User: A phenylalanine sits between two threonines on a short strand of this target, ribosomal protein bL21 from Granulibacter bethesdensis. What makes a nanobody suit that region?

Target: MFAVIRTGGKQYRVTPNAVLKVEKLEAEPGSTITFTDVLAVGGEGNLTIGAPVVAGASVTATVIAQDRLDKIVVFKKRRRQNSRRKNGHRQHVTVLRVGDIVAA

Starting nanobody: QVQLQESGGGLVQAGGSLRLSCAASRSIFRRHDMNWYRQPPGMQRELVATIRISGGTDYADSVKGRFTISRDRARNTVYLQMNSLKPEDTGVYYCNAERALDGGSIYAHYWGQGTQVTVSS

Folding the sequences together gives this model.
Amino acid sequence: MFAVIRTGGKQYRVTPNAVLKVEKLEAEPGSTITFTDVLAVGGEGNLTIGAPVVAGASVTATVIAQDRLDKIVVFKKRRRQNSRRKNGHRQHVTVLRVGDIVAA
Amino acid sequence: QVQLQESGGGLVQAGGSLRLSCAASRSIFRRHDMNWYRQPPGMQRELVATIRISGGTDYADSVKGRFTISRDRARNTVYLQMNSLKPEDTGVYYCNAERALDGGSIYAHYWGQGTQVTVSS
């Protein structure tokens, strides 16, 4: 069974017990998160697609950690010179373990 | 690490009283609605009482007039005063803190470990 959730302007396909990193959520490790923005639920040949969300569906997850990821360093090529600057922008993420997927 | 800690459960005869306590960190206490849930044996967890950040309260019909939720802001503690207890009030009582994130499509919940309440007839 899987679901597609939307958080932080991004979509994630999740399964029970999966670990994922999402845009930072203001919650401490050990708390439970409930996502109600469920765009699809599926598995075993069945698929329910929301319009835009699947009403009554939800996904729970446990916060594992608040963490940071190194962002990809974007090189802007200037006209002639190989000038390298390290502009590391760390993206803050919340690390989650997916719990239950509740189909509507 | 523990975010919420319940205490005050135990064995009590029908008609008796218990007071449950839930200690929370200051940040949780200030920013969350606080709830009591219970899970009777062999049944699903059910909401018993709510105290909102605003101070408003709500109760399940089965406990209205018998249970009172309150808070002590100085001690960051929520209480559930349970009077006129019945055998059907038996179960594990959980403290819960709930906060809507991002405009209400995502909710953060903090749960305690639970405290057992047993009401004998």

Advisor: That residue is the target's F35, and loops with acidic residues flank its strand. Every structure and outcome here is a computed prediction, with no experiment behind it. Numbering runs sequentially along each chain rather than by an antibody scheme. Substitutions are all in the nanobody, and each variant is compared with the parent sequence, the best design so far.

User: What do R99→H, S105→T and A108→Y do in CDR3?

Advisor: Predicted affinity falls. Neither the starting nanobody nor this variant settles into a reliable pose, so contacts cannot explain why. The parent sequence stays.

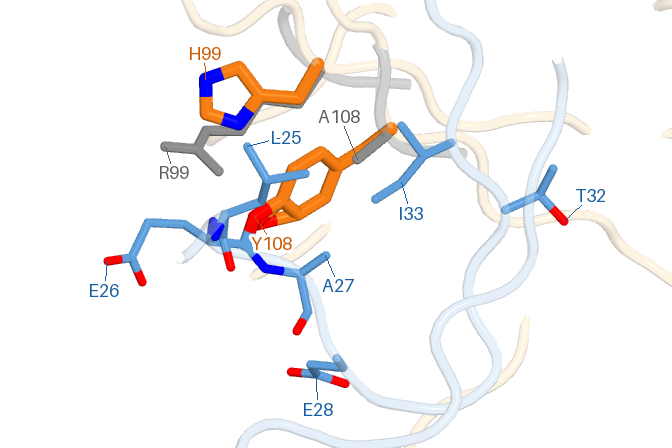
A108→Y and R99→H near target E26, A27 and I33, with old side chains gray, new ones orange and target residues blue. The close-ups each come from a single predicted structure, whose polar contacts are dashed; the discussion ignores those that don't recur across predictions.

User: And D102→Q with I106→V, also in CDR3?

Advisor: The modelled interaction gets stronger, and a credible pose emerges. Q102 hydrogen-bonds to target T7, while V106 rests against target L25 and F35. Shedding a negative charge may help near an acidic site, and valine may fit the hydrophobic patch more easily. Both enter the parent sequence.

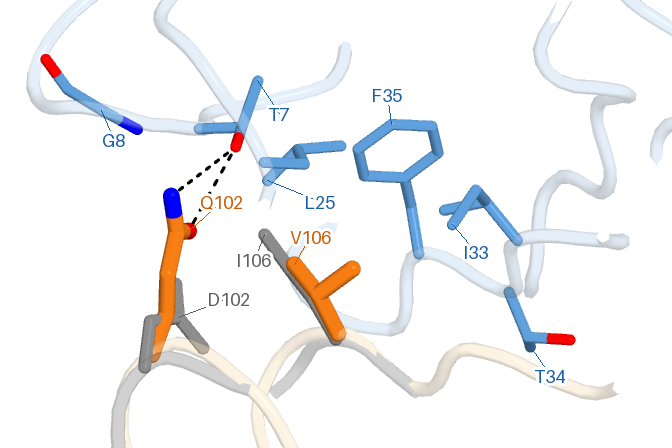
I106→V and D102→Q with target T7, L25 and F35.

User: What about F29→L and R30→D in CDR1, plus S105→G?

Advisor: Computed binding is about level. Neither CDR1 position holds a lasting contact, before or after. G105 keeps serine's hydrogen bonds to target T36, which use the nanobody's backbone, but loses contact with target D37. Meanwhile Q102 reaches target L25 and H109 bonds to target T34. The substitutions are not kept.

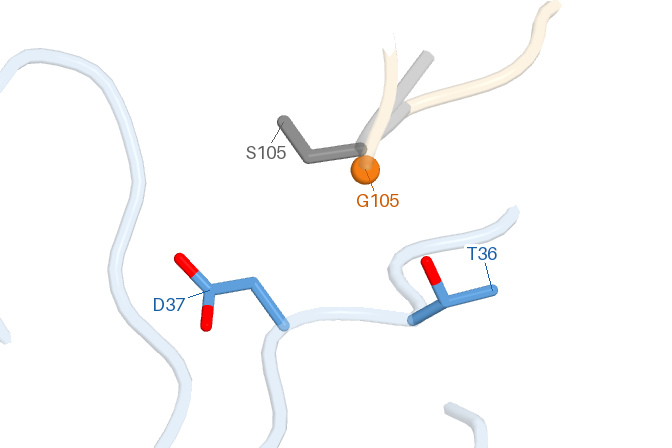
S105→G beside target T36 and D37.

User: How do L101→N, Y107→S and H109→F fare in CDR3?

Advisor: This is a much poorer predicted binder, with no dependable pose. In the parent sequence, L101 lies against target E26, while Y107 and H109 pair backbone to backbone with target T34 and T32, like neighbouring strands of a sheet. Side chains can influence whether that pairing forms, but the responsible substitution is unclear.

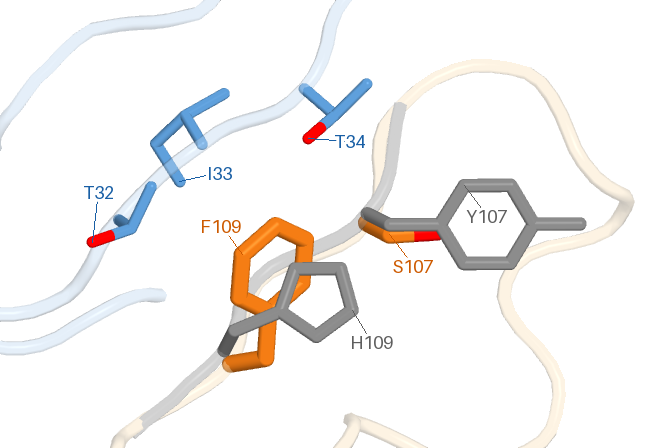
Y107→S and H109→F, overlaid on the parent sequence's pose, with target T32, I33 and T34.

User: Suppose the substitutions are H109→Q and Y110→R, late in CDR3?

Advisor: Predicted affinity rises. Q109 preserves the backbone pairing with target T32. Y110 touched target E28 and S31 and bonded to E28's backbone. R110 instead forms a salt bridge with E28, bonds to the backbone of target P29 and lies along G30 and S31. The nanobody's R99 also gains a salt bridge with target E26. Positive charge plausibly suits this acidic loop, though the two substitutions share the result. Both are carried forward.

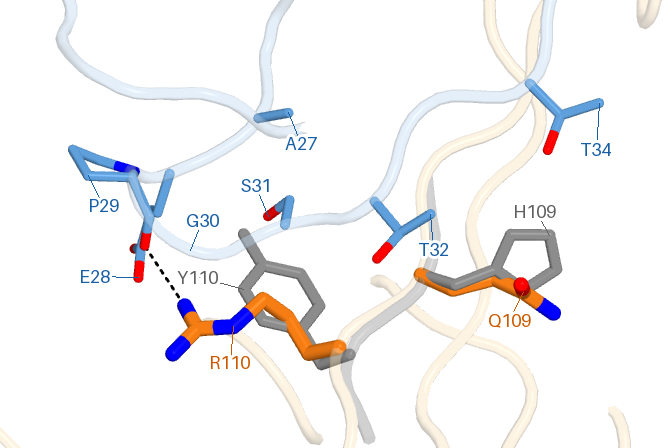
Y110→R and H109→Q with target E28, P29, S31 and T32.

User: What comes of G56→S in CDR2, with Y107→M and A108→V?

Advisor: Computed binding goes up. Position 56 makes no stable contact either way. M107 gives up tyrosine's packing against target T34 but keeps the backbone pairing. Where A108 only grazed the target, V108 nestles against its A27 and I33. Valine favors strands and adds hydrophobic surface, making it a plausible contributor. All three join the parent sequence, although the salt bridges of R99 and R110 no longer feature in its model.

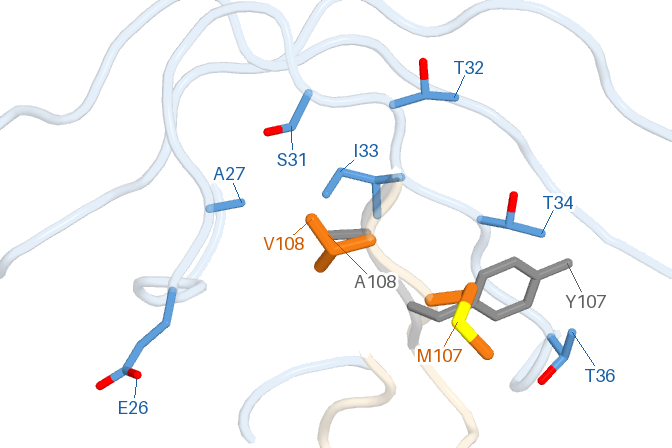
Y107→M and A108→V with target A27, I33 and T34.

User: And Q102→D, V108→P and R110→Y?

Advisor: The modelled interaction gets far weaker, and the pose becomes uncertain. These replace Q102's bond to target T7, V108's packing and R110's hold on the target loop. Proline tends to disrupt strands, and the other two substitutions make the nanobody more negative near an acidic site. Any of them could matter.

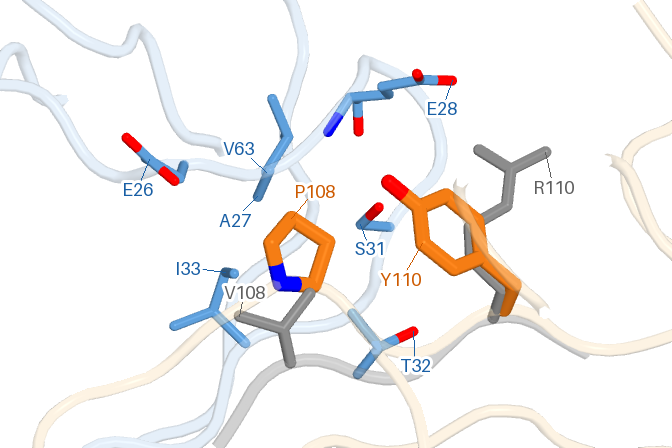
V108→P and R110→Y, placed on the parent sequence's pose, near target A27, E28 and I33.

User: What if R110→Y comes with V108→L?

Advisor: Predicted affinity falls steeply. L108 still touches target A27 but loses I33. Y110 contacts target E28 and S31, giving up arginine's bond to P29, and S105 regains target D37. Leucine branches farther from the backbone than valine and may fit less well, but the loss of arginine could also be responsible.

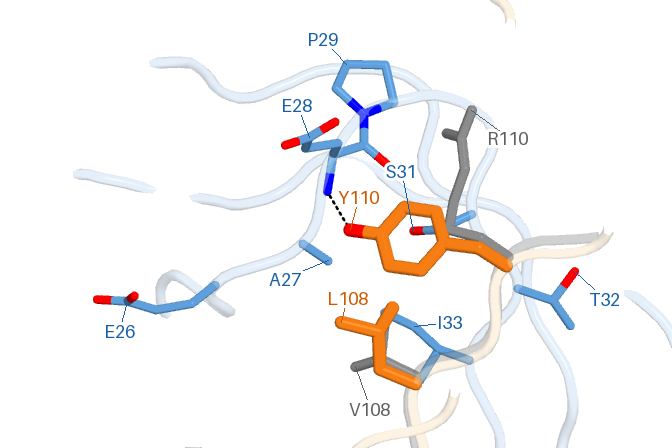
V108→L and R110→Y with target A27, E28, P29 and I33.

User: How about R99→K, S105→K and V106→Y?

Advisor: Computed binding goes down sharply. K99 loses arginine's faint contact with target E26, while K105 keeps the bonds to target T36, which G104 now also bonds to. Y106 retains target L25 and F35, adds I33 and bonds to E26's backbone. However, Q102 loses target T7 and V108 loses I33. The large ring may gain its contacts by displacing its neighbours.

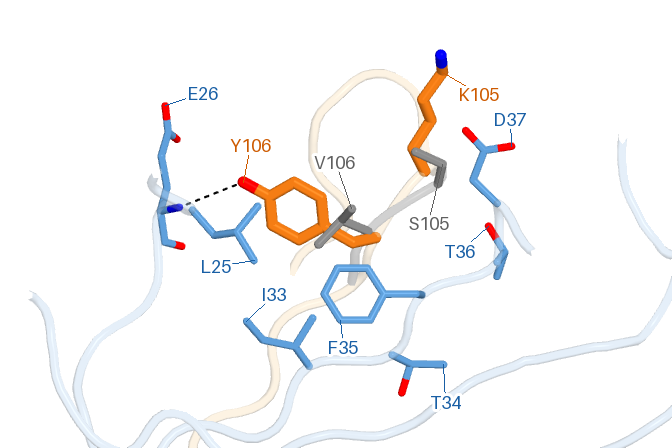
V106→Y and S105→K with target L25, E26, F35 and T36.

User: What happens with R99→G and R110→W?

Advisor: The variant is a far poorer predicted binder and has no trustworthy pose. R99 only brushed target E26, whereas R110 engaged target P29, G30 and S31. Removing both positive charges beside the glutamates may hurt, as may glycine's flexibility or tryptophan's bulk.

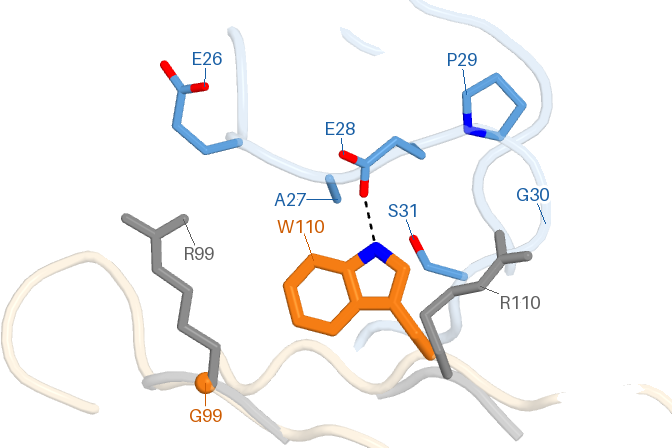
R110→W and R99→G near target E26, E28, P29 and S31.

User: And G104→A with V108→I?

Advisor: The modelled interaction gets weaker. A104 skims target T36 just as glycine did, and I108 meets target A27 and I33 just as valine did. The contacts do not explain the decline.

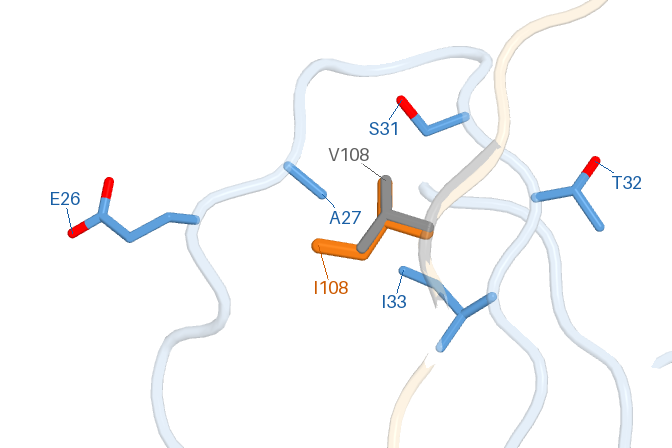
V108→I beside target A27 and I33.

User: What do S105→G and V106→E give?

Advisor: Predicted affinity falls a long way, and no convincing pose remains. S105→G appeared earlier in a variant that held level, so suspicion rests more on E106. It puts a charge where valine packed against target L25 and F35, and burying a charge there is likely to be costly.

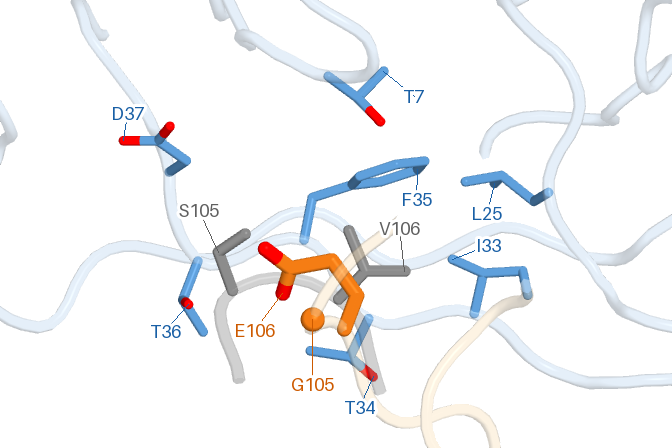
V106→E and S105→G, superposed on the parent sequence's pose, with target L25, F35 and T36.

User: What about G104→L with V108→Q?

Advisor: Computed binding goes down heavily, leaving the pose unresolved. Glutamine brings a polar amide to where valine met target A27 and I33. Leucine replaces a glycine that hardly touched target T36 but may help CDR3 turn. Either could disturb the fit.

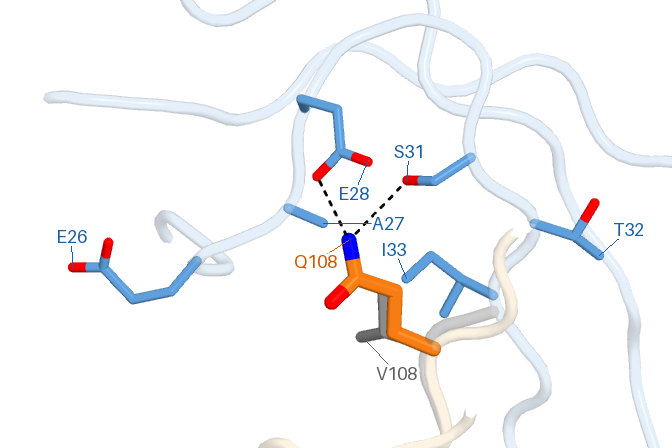
V108→Q near target A27 and I33.

User: And L101→F, V106→L and V108→F?

Advisor: The modelled interaction gets much weaker, with no reliable placement on the target. The original side chains rested on target E26, on L25 and F35, and on A27 and I33, respectively. Every replacement is hydrophobic but larger, so crowding is a reasonable guess.

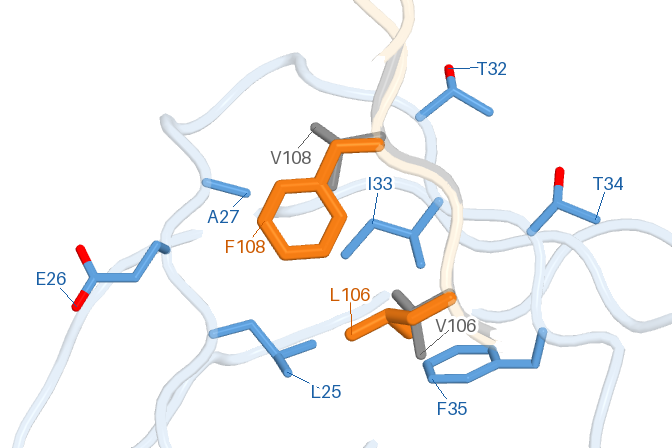
V108→F and V106→L near target L25, A27, I33 and F35.

User: How do M107→T, V108→H and R110→K compare?

Advisor: They make a poorer predicted binder. T107 keeps the pairing with target T34. H108 retains target A27 and I33 and adds a hydrogen bond to S31. K110 trades arginine's contacts with target P29, G30 and S31 for a salt bridge with E28. V106 also gains target I33, and W111 bonds to target T32. These additions do not yield a better prediction, and the contacts leave the reason open.

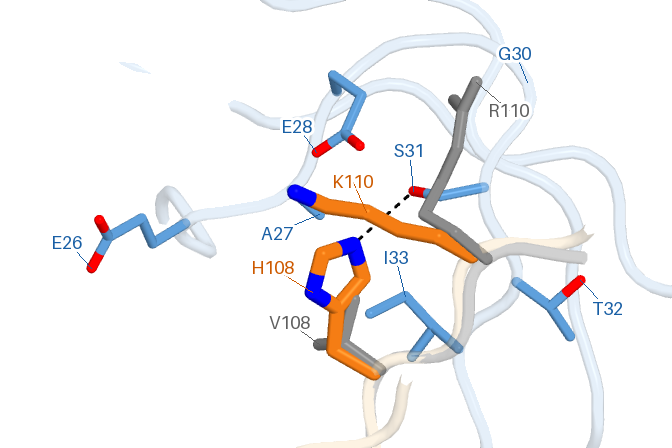
V108→H and R110→K with target A27, E28, S31 and I33.

User: What about S105→G with R110→L?

Advisor: Predicted affinity falls. G105 again maintains the bonds to target T36. L110 lies against target E28 and S31, but its side chain cannot replace arginine's hydrogen bond to P29. That loss, along with the lost charge, is the likelier cause.

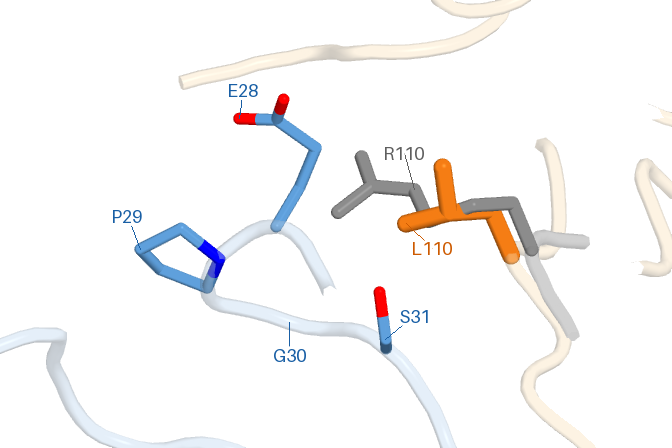
R110→L beside target E28, P29, G30 and S31.

User: And V106→L with V108→I?

Advisor: Computed binding goes down by a wide margin. L106 keeps target L25 and F35 and spreads onto I33, while I108 keeps only A27. Isoleucine reached I33 when position 106 was valine, which suggests that the two positions compete for room.

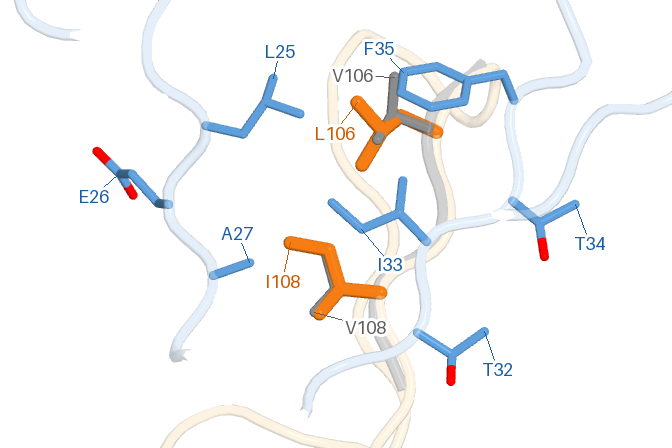
V106→L and V108→I with target L25, A27, I33 and F35.

User: Which design comes out best overall?

Advisor: The one carrying G56→S, D102→Q, I106→V, Y107→M, A108→V, H109→Q and Y110→R. It is a far better predicted binder than the start, though its modelled interface is only moderately certain.

Final nanobody: QVQLQESGGGLVQAGGSLRLSCAASRSIFRRHDMNWYRQPPGMQRELVATIRISGSTDYADSVKGRFTISRDRARNTVYLQMNSLKPEDTGVYYCNAERALQGGSVMVQRWGQGTQVTVSS

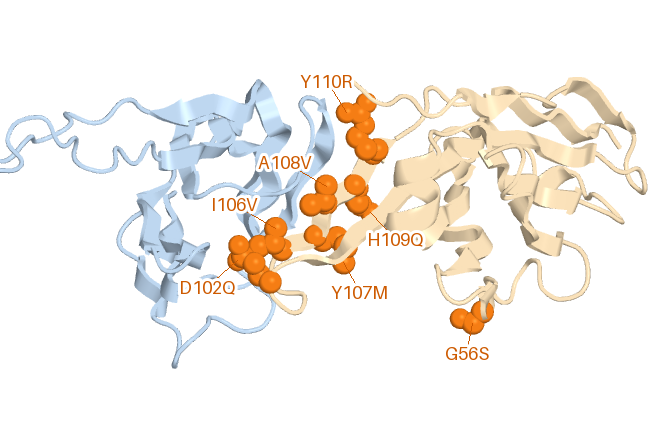
The whole final complex, with the target pale blue, the nanobody pale orange and side chains that differ from the start as orange spheres.

User: So what does this target want from a binder?

Advisor: The predictions favor a CDR3 lying along the target's strand, with nanobody positions 105, 107 and 109 pairing through their backbones with target T36, T34 and T32. That pairing survives several different side chains at those positions.

They also favor compact hydrophobic side chains, with valine at 106 against target L25 and F35, and valine at 108 against A27 and I33. At the edges, the best model has L101 on target E26, a neutral Q102 bonding to T7, and R110 bonding to P29's backbone while lying along G30 and S31.

The predictions disfavor enlarging either valine, placing a charge at 106 or a polar residue or proline at 108, and replacing G104 or R110. Because substitutions always come in groups, these preferences are inferred from combinations rather than established one position at a time.